Interviewer: The target is a putative pre-16S rRNA nuclease from a Clostridiaceae bacterium.

Target sequence: MRILGIDFGEARIGIAVSDPLKITAQPLETIYWNKEWKKPLKRIKELTEHYLCNIIVVGFPENMNGTVGERGVRTQQFMDKLKNYIPGVSVIPWDERLSTIQSRQALIEMGIDSRKHKGKIDQMAASIILQSYMDAHEFH

Starting minibinder sequence: NEEDERELRELERLIPEAGREGRRRLAELPEGSPDYRRVRRFYRRKRLRYMRRYLDVLIRMEIKEAAQ

The predicted pose of the binder on its target:
Amino acid sequence: MRILGIDFGEARIGIAVSDPLKITAQPLETIYWNKEWKKPLKRIKELTEHYLCNIIVVGFPENMNGTVGERGVRTQQFMDKLKNYIPGVSVIPWDERLSTIQSRQALIEMGIDSRKHKGKIDQMAASIILQSYMDAHEFH
Amino acid sequence: NEEDERELRELERLIPEAGREGRRRLAELPEGSPDYRRVRRFYRRKRLRYMRRYLDVLIRMEIKEAAQ
């Protein structure tokens, strides 16, 4: 069984997948969407079925002080929809307070938008989320 | 910016190589053994360090692009 990693965003969703031995998290694709839930939910279900994933790890944004902001509320909504749409898969939040990912969010909030690398950044962020989740679970 | 691109290319080699090296080392160990778990964790962490650096470089390039 593999694990799917997700970097949720309101315009783009970055996807990564583990190998079966859970050594590597690799960038997979970026889902572009327009606030219509059907497209991303259907695509993620297809990916979990194709790669035989039993776990979806979603990056969860908390503020530096540990509170949950607007992005956290939107991410929780996304996770709730995933759980309902794909009932056989565990959906797990994972901490996004890594400085690199937070720096990306700050740039987005300042209106700095890339045309060259945005999908690639999303996929790598998802890969980092998944890789760090796998590292932490070695002890559990 | 040529330095940034060079760093990306280097990391694009290092990330898959750490995965391949990890798989080679794990093939020599009994699955579920303490050595197997320790080696797997080592290569997961090695990849994670490279991947974080890769994302840093991409973000730095985005900032430079936005300033133009």
């Amino acid at each position: 069984m593999r694990i799917l990693g997700i970097d949720f965003g309101e315009a783009r969703i970055g996807i990564a997948v583990s190998d079966p031995l859970k050594i590597t998290a690799q960038p997979l694709e970026t889902i572009y969407w327009n606030k219509e839930w059907k497209k991303p939910l259907k695509r993620i279900k297809e990916l979990t079925e194709h790669y035989l994933c039993n776990i979806i790890v979603v990056g969860f944004p908390e503020n530096m002080n540990g509170t949950v902001g607007e992005r956290g509320v939107r991410t929780q909504q996304f996770m709730d929809k995933l759980k309902n749409y794909i009932p056989g898969v565990s959906v797990i939040p994972w901490d996004e307070r890594l400085s690199t990912i937070q720096s990306r969010q700050a740039l987005i909030e300042m209106g700095i938008d890339s045309r060259k690398h945005k999908g690639k950044i999303d996929q790598m962020a998802a890969s980092i989320i998944l890789q760090s989740y796998m590292d932490a679970h070695e002890f559990h | 910016n040529e330095e940034d691109e060079r760093e990306l290319r280097e990391l694009e080699r290092l990330i898959p190589e750490a995965g391949r090296e990890g798989r080679r080392r794990l093939a020599e160990l009994p699955e579920g053994s303490p050595d197997y778990r320790r080696v797997r964790r080592f290569y997961r962490r090695k990849r994670l360090r490279y991947m974080r650096r890769y994302l840093d470089v991409l973000i730095r390039m985005e900032i430079k692009e936005a300033a133009q």

Designer: All structures and binding effects here are computed, not measured.

Interviewer: The first round makes two binder replacements, Gly19Asn and Leu58Trp. Gly19 grazes target Thr24, while Leu58 rests against target His117, Lys120 and Ile121. Would the pair be expected to hurt the binder's grip?

Designer: Yes, predicted binding weakens greatly, and no reliable pose emerges. Tryptophan may be too bulky for the leucine's space, but either replacement could be responsible. The starting design remains the incumbent, our best so far.

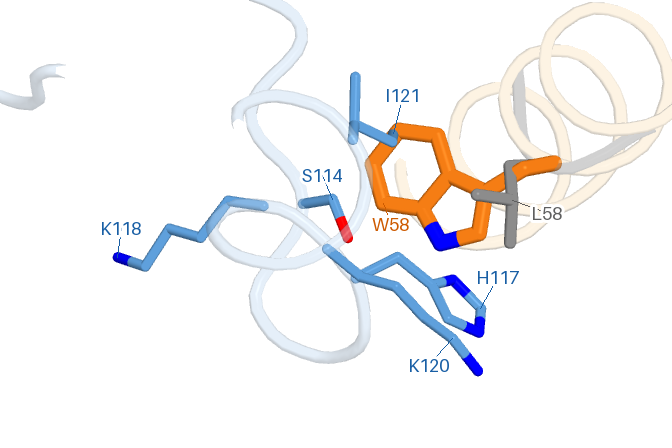
Leu58Trp overlaid on the earlier pose near target His117, Lys120 and Ile121, with the old side chain gray, the new one orange and target residues blue. Dashes in these pictures mark polar contacts in a single prediction; a bond that most other predictions lack is treated as absent in the text.

Interviewer: Next come Met61Leu and Glu62Trp. Both original residues touch target His117; Glu62 also hydrogen-bonds to it and meets Ser114 and Ile121. Is this a predicted improvement?

Designer: No, roughly equal, so neither is kept. Leu61 still touches His117. Trp62 leaves it, lying across a patch including target Leu107, Ile108 and Ile112 and bonding to Ile112's backbone. New greasy contact may offset the lost hydrogen bonds.

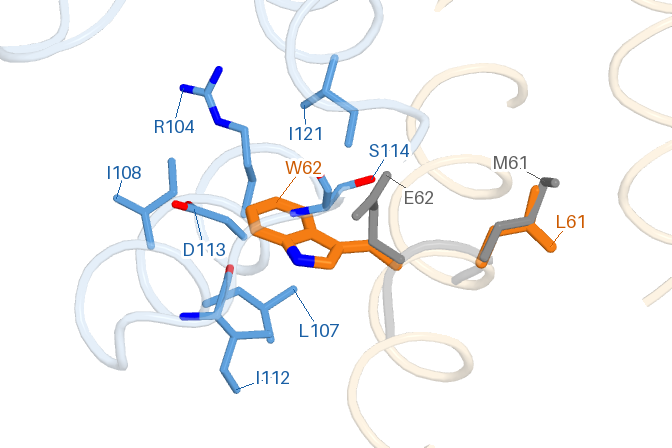
Glu62Trp and Met61Leu, with target Leu107, Ile108, Ile112 and Ile121.

Interviewer: Now Gly19Ala with Arg44Gln. Gly19 only brushes target Thr24. Arg44 forms a salt bridge with target Glu138, bonds to the Lys22 and Met134 backbones, and touches Ile23. How does the modelled binding stack up?

Designer: Far ahead, and both enter the incumbent. Ala19 still just brushes Thr24. Gln44 touches Ile23 and bonds to its backbone, while binder residues 40 and 44 both lose their Glu138 bridges. Alanine may steady the first helix, and glutamine may fit the target's loop better, but their contributions cannot be separated.

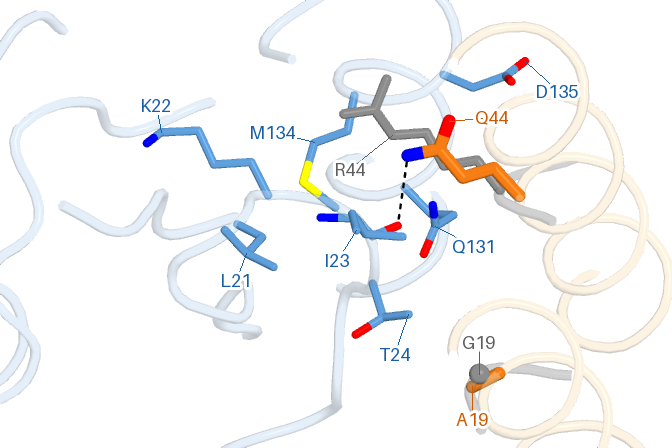
Arg44Gln and Gly19Ala, with target Lys22, Ile23, Thr24 and Met134.

Interviewer: Leu55, on the binder's second helix, nestles among target Thr100, Ile121, Met124, Ala125 and Ile128. Would Leu55Phe harm predicted binding?

Designer: Yes, severely, leaving no trustworthy pose. This largely hydrophobic hollow probably fits leucine too closely to admit a rigid aromatic ring. Leucine stays.

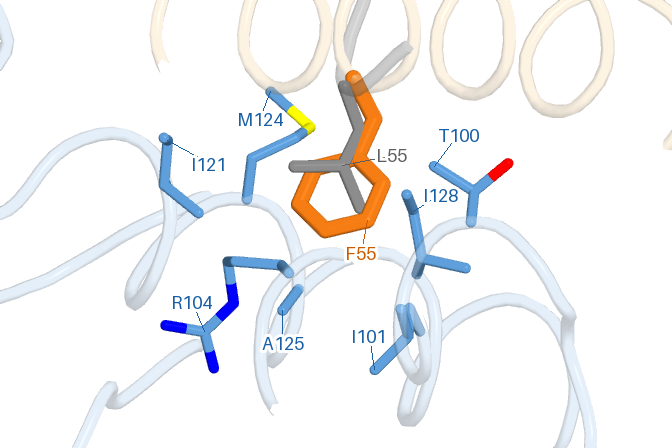
Leu55Phe overlaid on the earlier pose, among target Thr100, Ile121, Met124 and Ile128.

Interviewer: One helical turn back, Met51 lies against target Met124, Ser127, Ile128 and Gln131. Is Met51Gln expected to improve on the incumbent?

Designer: No, it is a large step backward. Gln51 bonds to target Ser127 and the Ala25 backbone, but loses Gln131, and binder Gln44 stops leaning on target Ile23. Binder Arg47 already bonds to Ala25, so the glutamine may be competing for a partner while sacrificing methionine's hydrophobic contact.

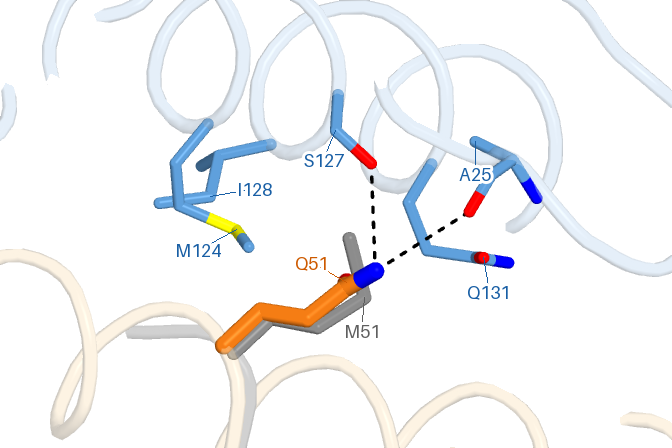
Met51Gln, with target Ala25, Met124, Ser127 and Ile128.

Interviewer: Arg23, on the binder's first helix, has no consistent target contact. How does Arg23Tyr compare in the predictions?

Designer: Roughly level, so it is set aside. Tyr23 bonds to target Asp19 and Thr24 and covers Ile23. Binder Leu26 also reaches that isoleucine, but Arg40 and Gln44 stop packing against it, suggesting an exchange of contacts without net gain.

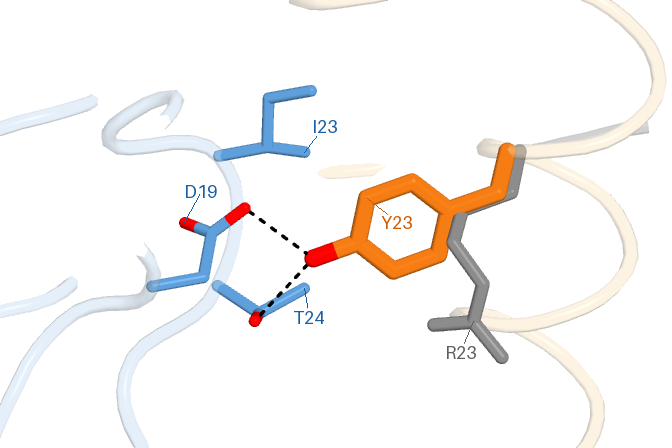
Arg23Tyr, with target Asp19, Ile23 and Thr24.

Interviewer: Near the binder's C-terminus, Glu65 pairs with target Lys116. Would Glu65Asp loosen the modelled grip?

Designer: No, it should hold steady. The shorter acid keeps the salt bridge, so length seems unimportant here, although binder Asp56 loses its bond to target Thr100. The incumbent stands.

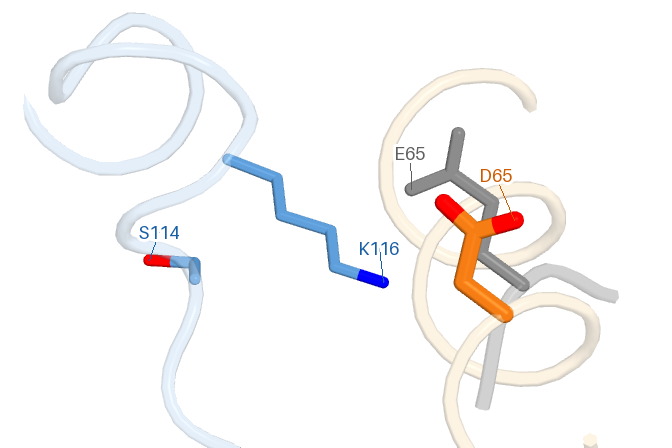
Glu65Asp, with target Ser114 and Lys116.

Interviewer: Binder Arg47 touches target Thr24 and hydrogen-bonds to Gln131 and the Ala25 backbone. Is Arg47Ile a predicted improvement?

Designer: Yes, a clear one, and it joins the incumbent. Ile47 gives up those bonds and sits against target Ile23, Thr24 and Gln131. Binder Ala19 and Arg23 also settle onto that loop, at Thr24 and at Leu21 and Ile23 respectively. A compact hydrophobic side chain probably lets the surfaces meet more closely.

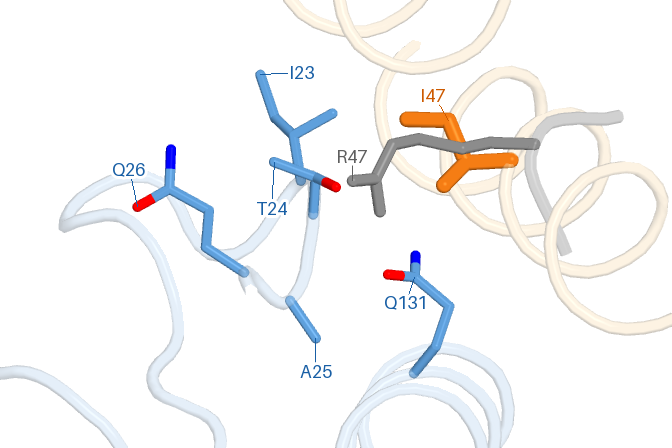
Arg47Ile, with target Ile23, Thr24, Ala25 and Gln131.

Interviewer: This round combines Arg37Lys with Leu55Phe. Arg37 bridges to target Glu138, and Leu55 contacts target Thr100, Ile121, Met124 and Ile128. Where does computed binding stand?

Designer: Far behind the incumbent, with no dependable pose. Phenylalanine alone did the same earlier, so crowding at 55 is the likely cause. That tells us little about Lys37, and neither is retained.

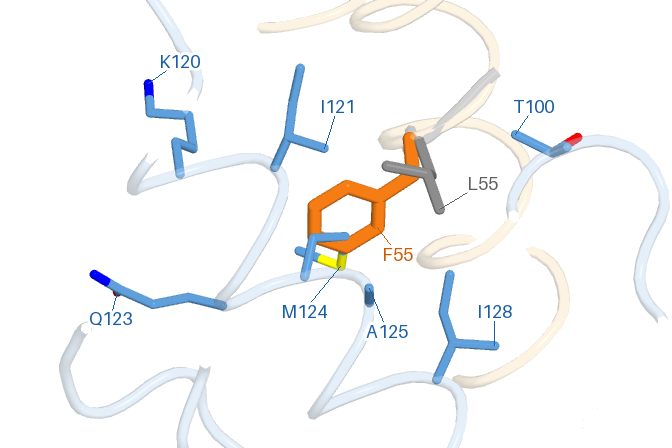
Leu55Phe overlaid on the earlier pose, near target Ile121, Met124, Ala125 and Ile128.

Interviewer: Consider Leu48Asn with Ile59Val. Leu48 touches target Gln131 and Ser132; Ile59 touches target Arg104 and Leu107. Would these hurt predicted binding?

Designer: Yes, badly. Asn48 keeps only Gln131, and Val59 only Arg104. The binder's contacts with target Met134, Asp135 and Glu138 also suffer. Both replacements remove hydrophobic surface, which plausibly loosens the helix, though this round cannot divide the blame.

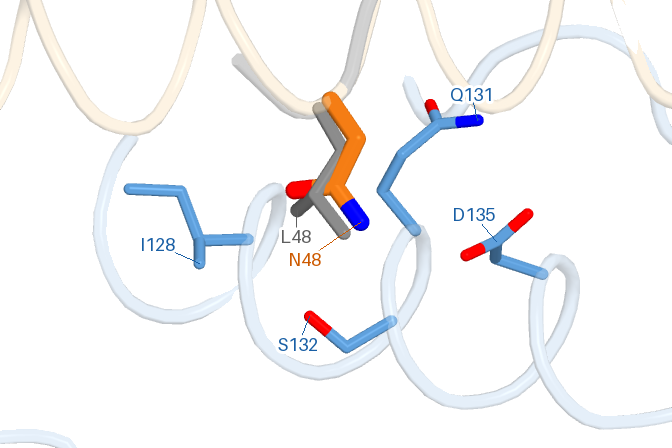
Leu48Asn, with target Ile128, Gln131, Ser132 and Asp135.

Interviewer: Met51Gln comes up again, now with Ile47 in place. Met51 touches target Ala25, Met124, Ser127, Ile128 and Gln131. Is the variant predicted to improve on the incumbent?

Designer: Yes, plainly, and it is carried forward. Gln51 stays against Met124 and Ile128 while bonding to Gln131 and the Ala25 backbone, the very partners Arg47 used to hold. Arg47Ile is the only sequence difference from the earlier attempt, so removing the arginine apparently frees those partners for glutamine's amide.

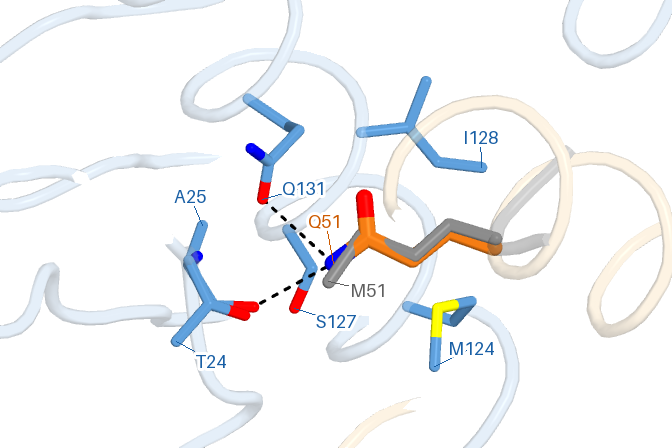
Met51Gln, with target Ala25, Met124, Ile128 and Gln131.

Interviewer: Binder Arg23 now rests on target Leu21 and Ile23. How does Arg23Tyr stack up in this model?

Designer: About level again, so arginine stays. Tyrosine keeps both contacts and adds target Asp19, while binder Arg52 picks up target Glu96 and Leu98. The ring probably does much the same job as arginine's hydrocarbon stem.

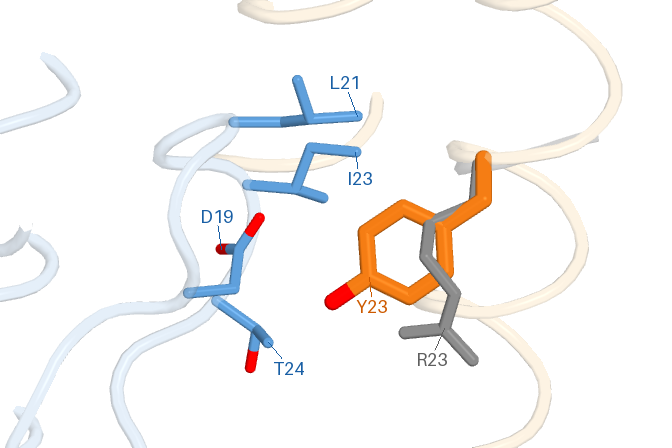
Arg23Tyr, with target Asp19, Leu21 and Ile23.

Interviewer: Binder Glu62 bonds to target Ser114 and His117 and touches Leu107 and Ile121. Would reversing its charge with Glu62Arg damage the predicted grip?

Designer: No, little should change, and the incumbent remains. Arg62 loses those bonds but keeps Ile121, reaches Ile112 and bonds to the target's Asp113 backbone. Together with the tryptophan variant, this suggests the loop offers several comparable ways to engage.

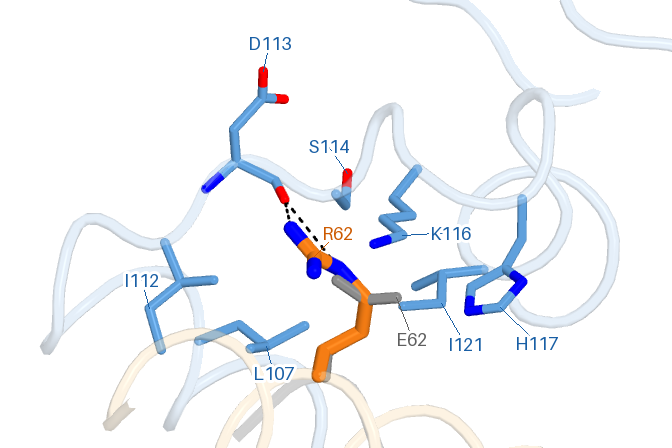
Glu62Arg, with target Ile112, Asp113, His117 and Ile121.

Interviewer: Binder Ala19 sits against target Thr24. Is Ala19Ile expected to be an improvement?

Designer: No, a step backward. Ile19 keeps Thr24 and adds target Gln26, but binder Arg23 loses target Ile23, and Arg40 trades its Leu21 backbone bond for other contacts. The branched side chain may shift how the binder sits, though the mixed gains and losses give no clear explanation.

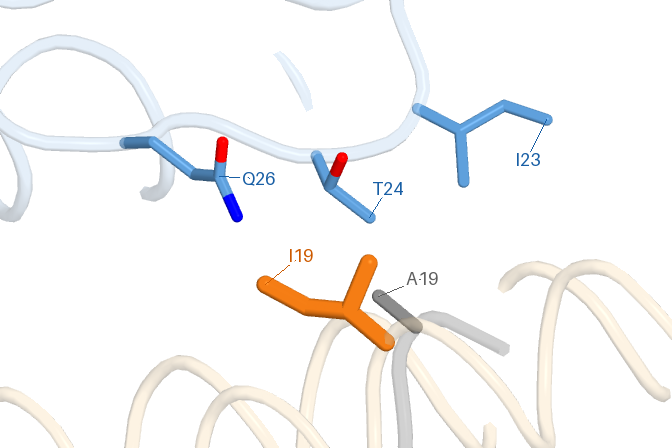
Ala19Ile, with target Ile23, Thr24 and Gln26.

Interviewer: Binder Ala66 touches target Ile112. How does Ala66Val compare on computed binding?

Designer: Roughly level, and it is not adopted. Valine touches the same isoleucine, while binder Met61 and Ile63 slip off target His117 and Leu107. Extra bulk at this edge seems to buy nothing.

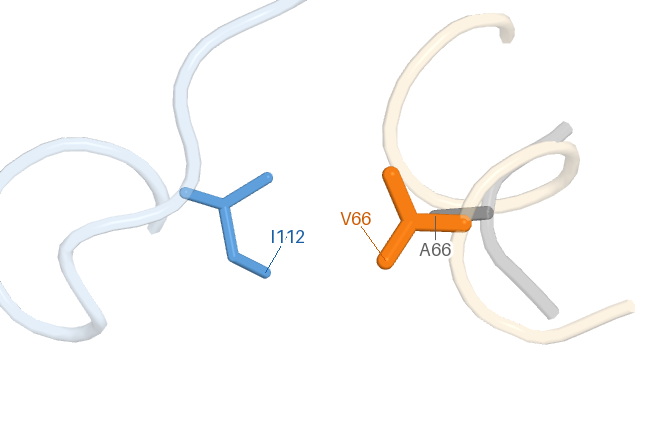
Ala66Val beside target Ile112.

Interviewer: Binder Leu48 lies against target Ile128, Gln131 and Ser132. Would Leu48Gln hurt in the predictions?

Designer: Yes, greatly. Gln48 retains only Gln131, and binder Leu55 loses target Thr100. Unlike Gln51, this amide finds no hydrogen bond to the target to repay the lost packing. The asparagine variant fits the same inference, that position 48 needs hydrophobic bulk.

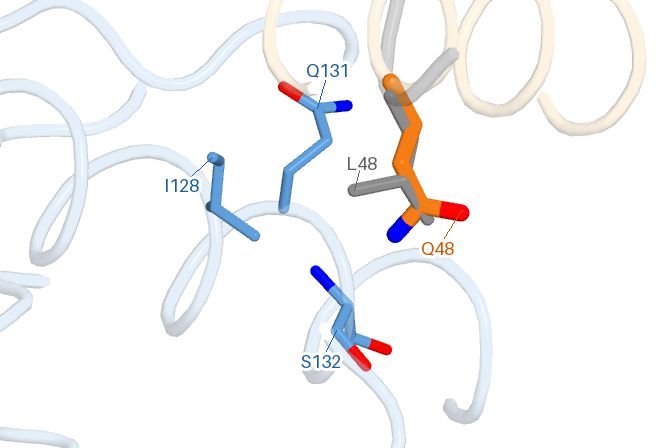
Leu48Gln, with target Ile128, Gln131 and Ser132.

Interviewer: Binder Asp56 only skims target Thr100 and Ser103. Is Asp56Phe a predicted improvement?

Designer: No, roughly equal. The ring merely grazes Thr100, and contacts elsewhere shift in both directions. This position probably lies too far out for a large hydrophobic group to become buried.

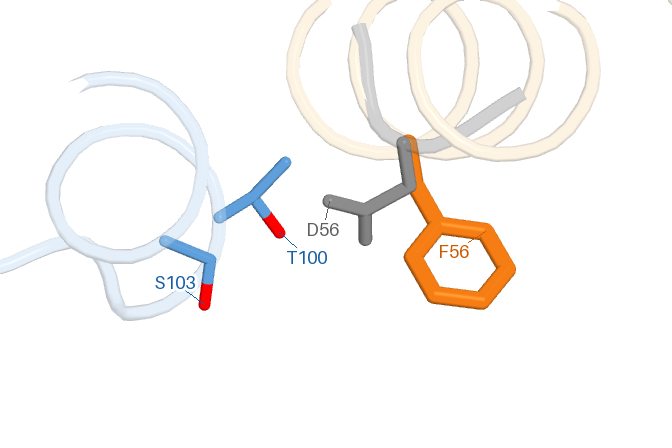
Asp56Phe, with target Thr100 and Ser103.

Interviewer: Which design comes out best overall?

Designer: The incumbent carrying Gly19Ala, Arg44Gln, Arg47Ile and Met51Gln. Its predicted binding is far better than the starting design's, and its interface is modelled with confidence.

Final sequence: NEEDERELRELERLIPEAAREGRRRLAELPEGSPDYRRVRRFYQRKILRYQRRYLDVLIRMEIKEAAQ

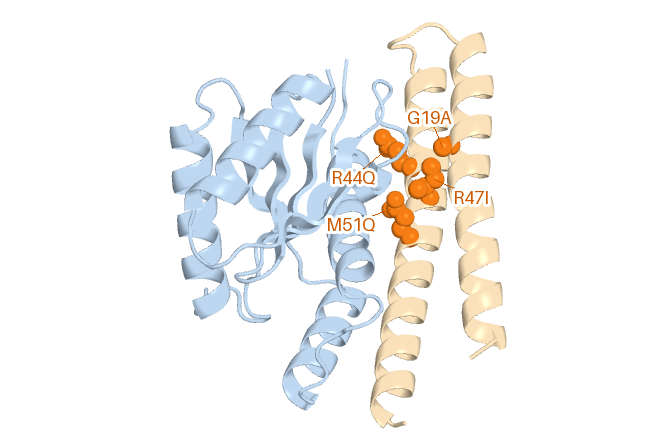
The final complex, with the target pale blue, the binder pale orange and the replaced side chains as orange spheres.

Interviewer: What does this target want from a binder?

Designer: The predictions favor a long helix laid along target Ile121, Met124, Ile128 and Gln131, with leucines at binder positions 48 and 55. Leu58 and Ile59 extend that hydrophobic face and look worth preserving, though each was replaced only in a pair.

At the target loop from Leu21 to Ala25, they favor compact, hydrophobic Ile47 alongside Gln51, whose amide bonds to Ala25 and Gln131. Small Ala19 and neutral Gln44 are favored together. Binder Arg37, Arg41 and Arg45 supply positive charge opposite target Asp135 and Glu138, although the value of those bridges is not isolated. Positions 23, 56, 61, 62, 65 and 66 tolerate the replacements tried, without predicted gain.

The predictions argue against an aromatic ring at 55, an amide at 48, isoleucine at 19, and glutamine at 51 while arginine occupies 47.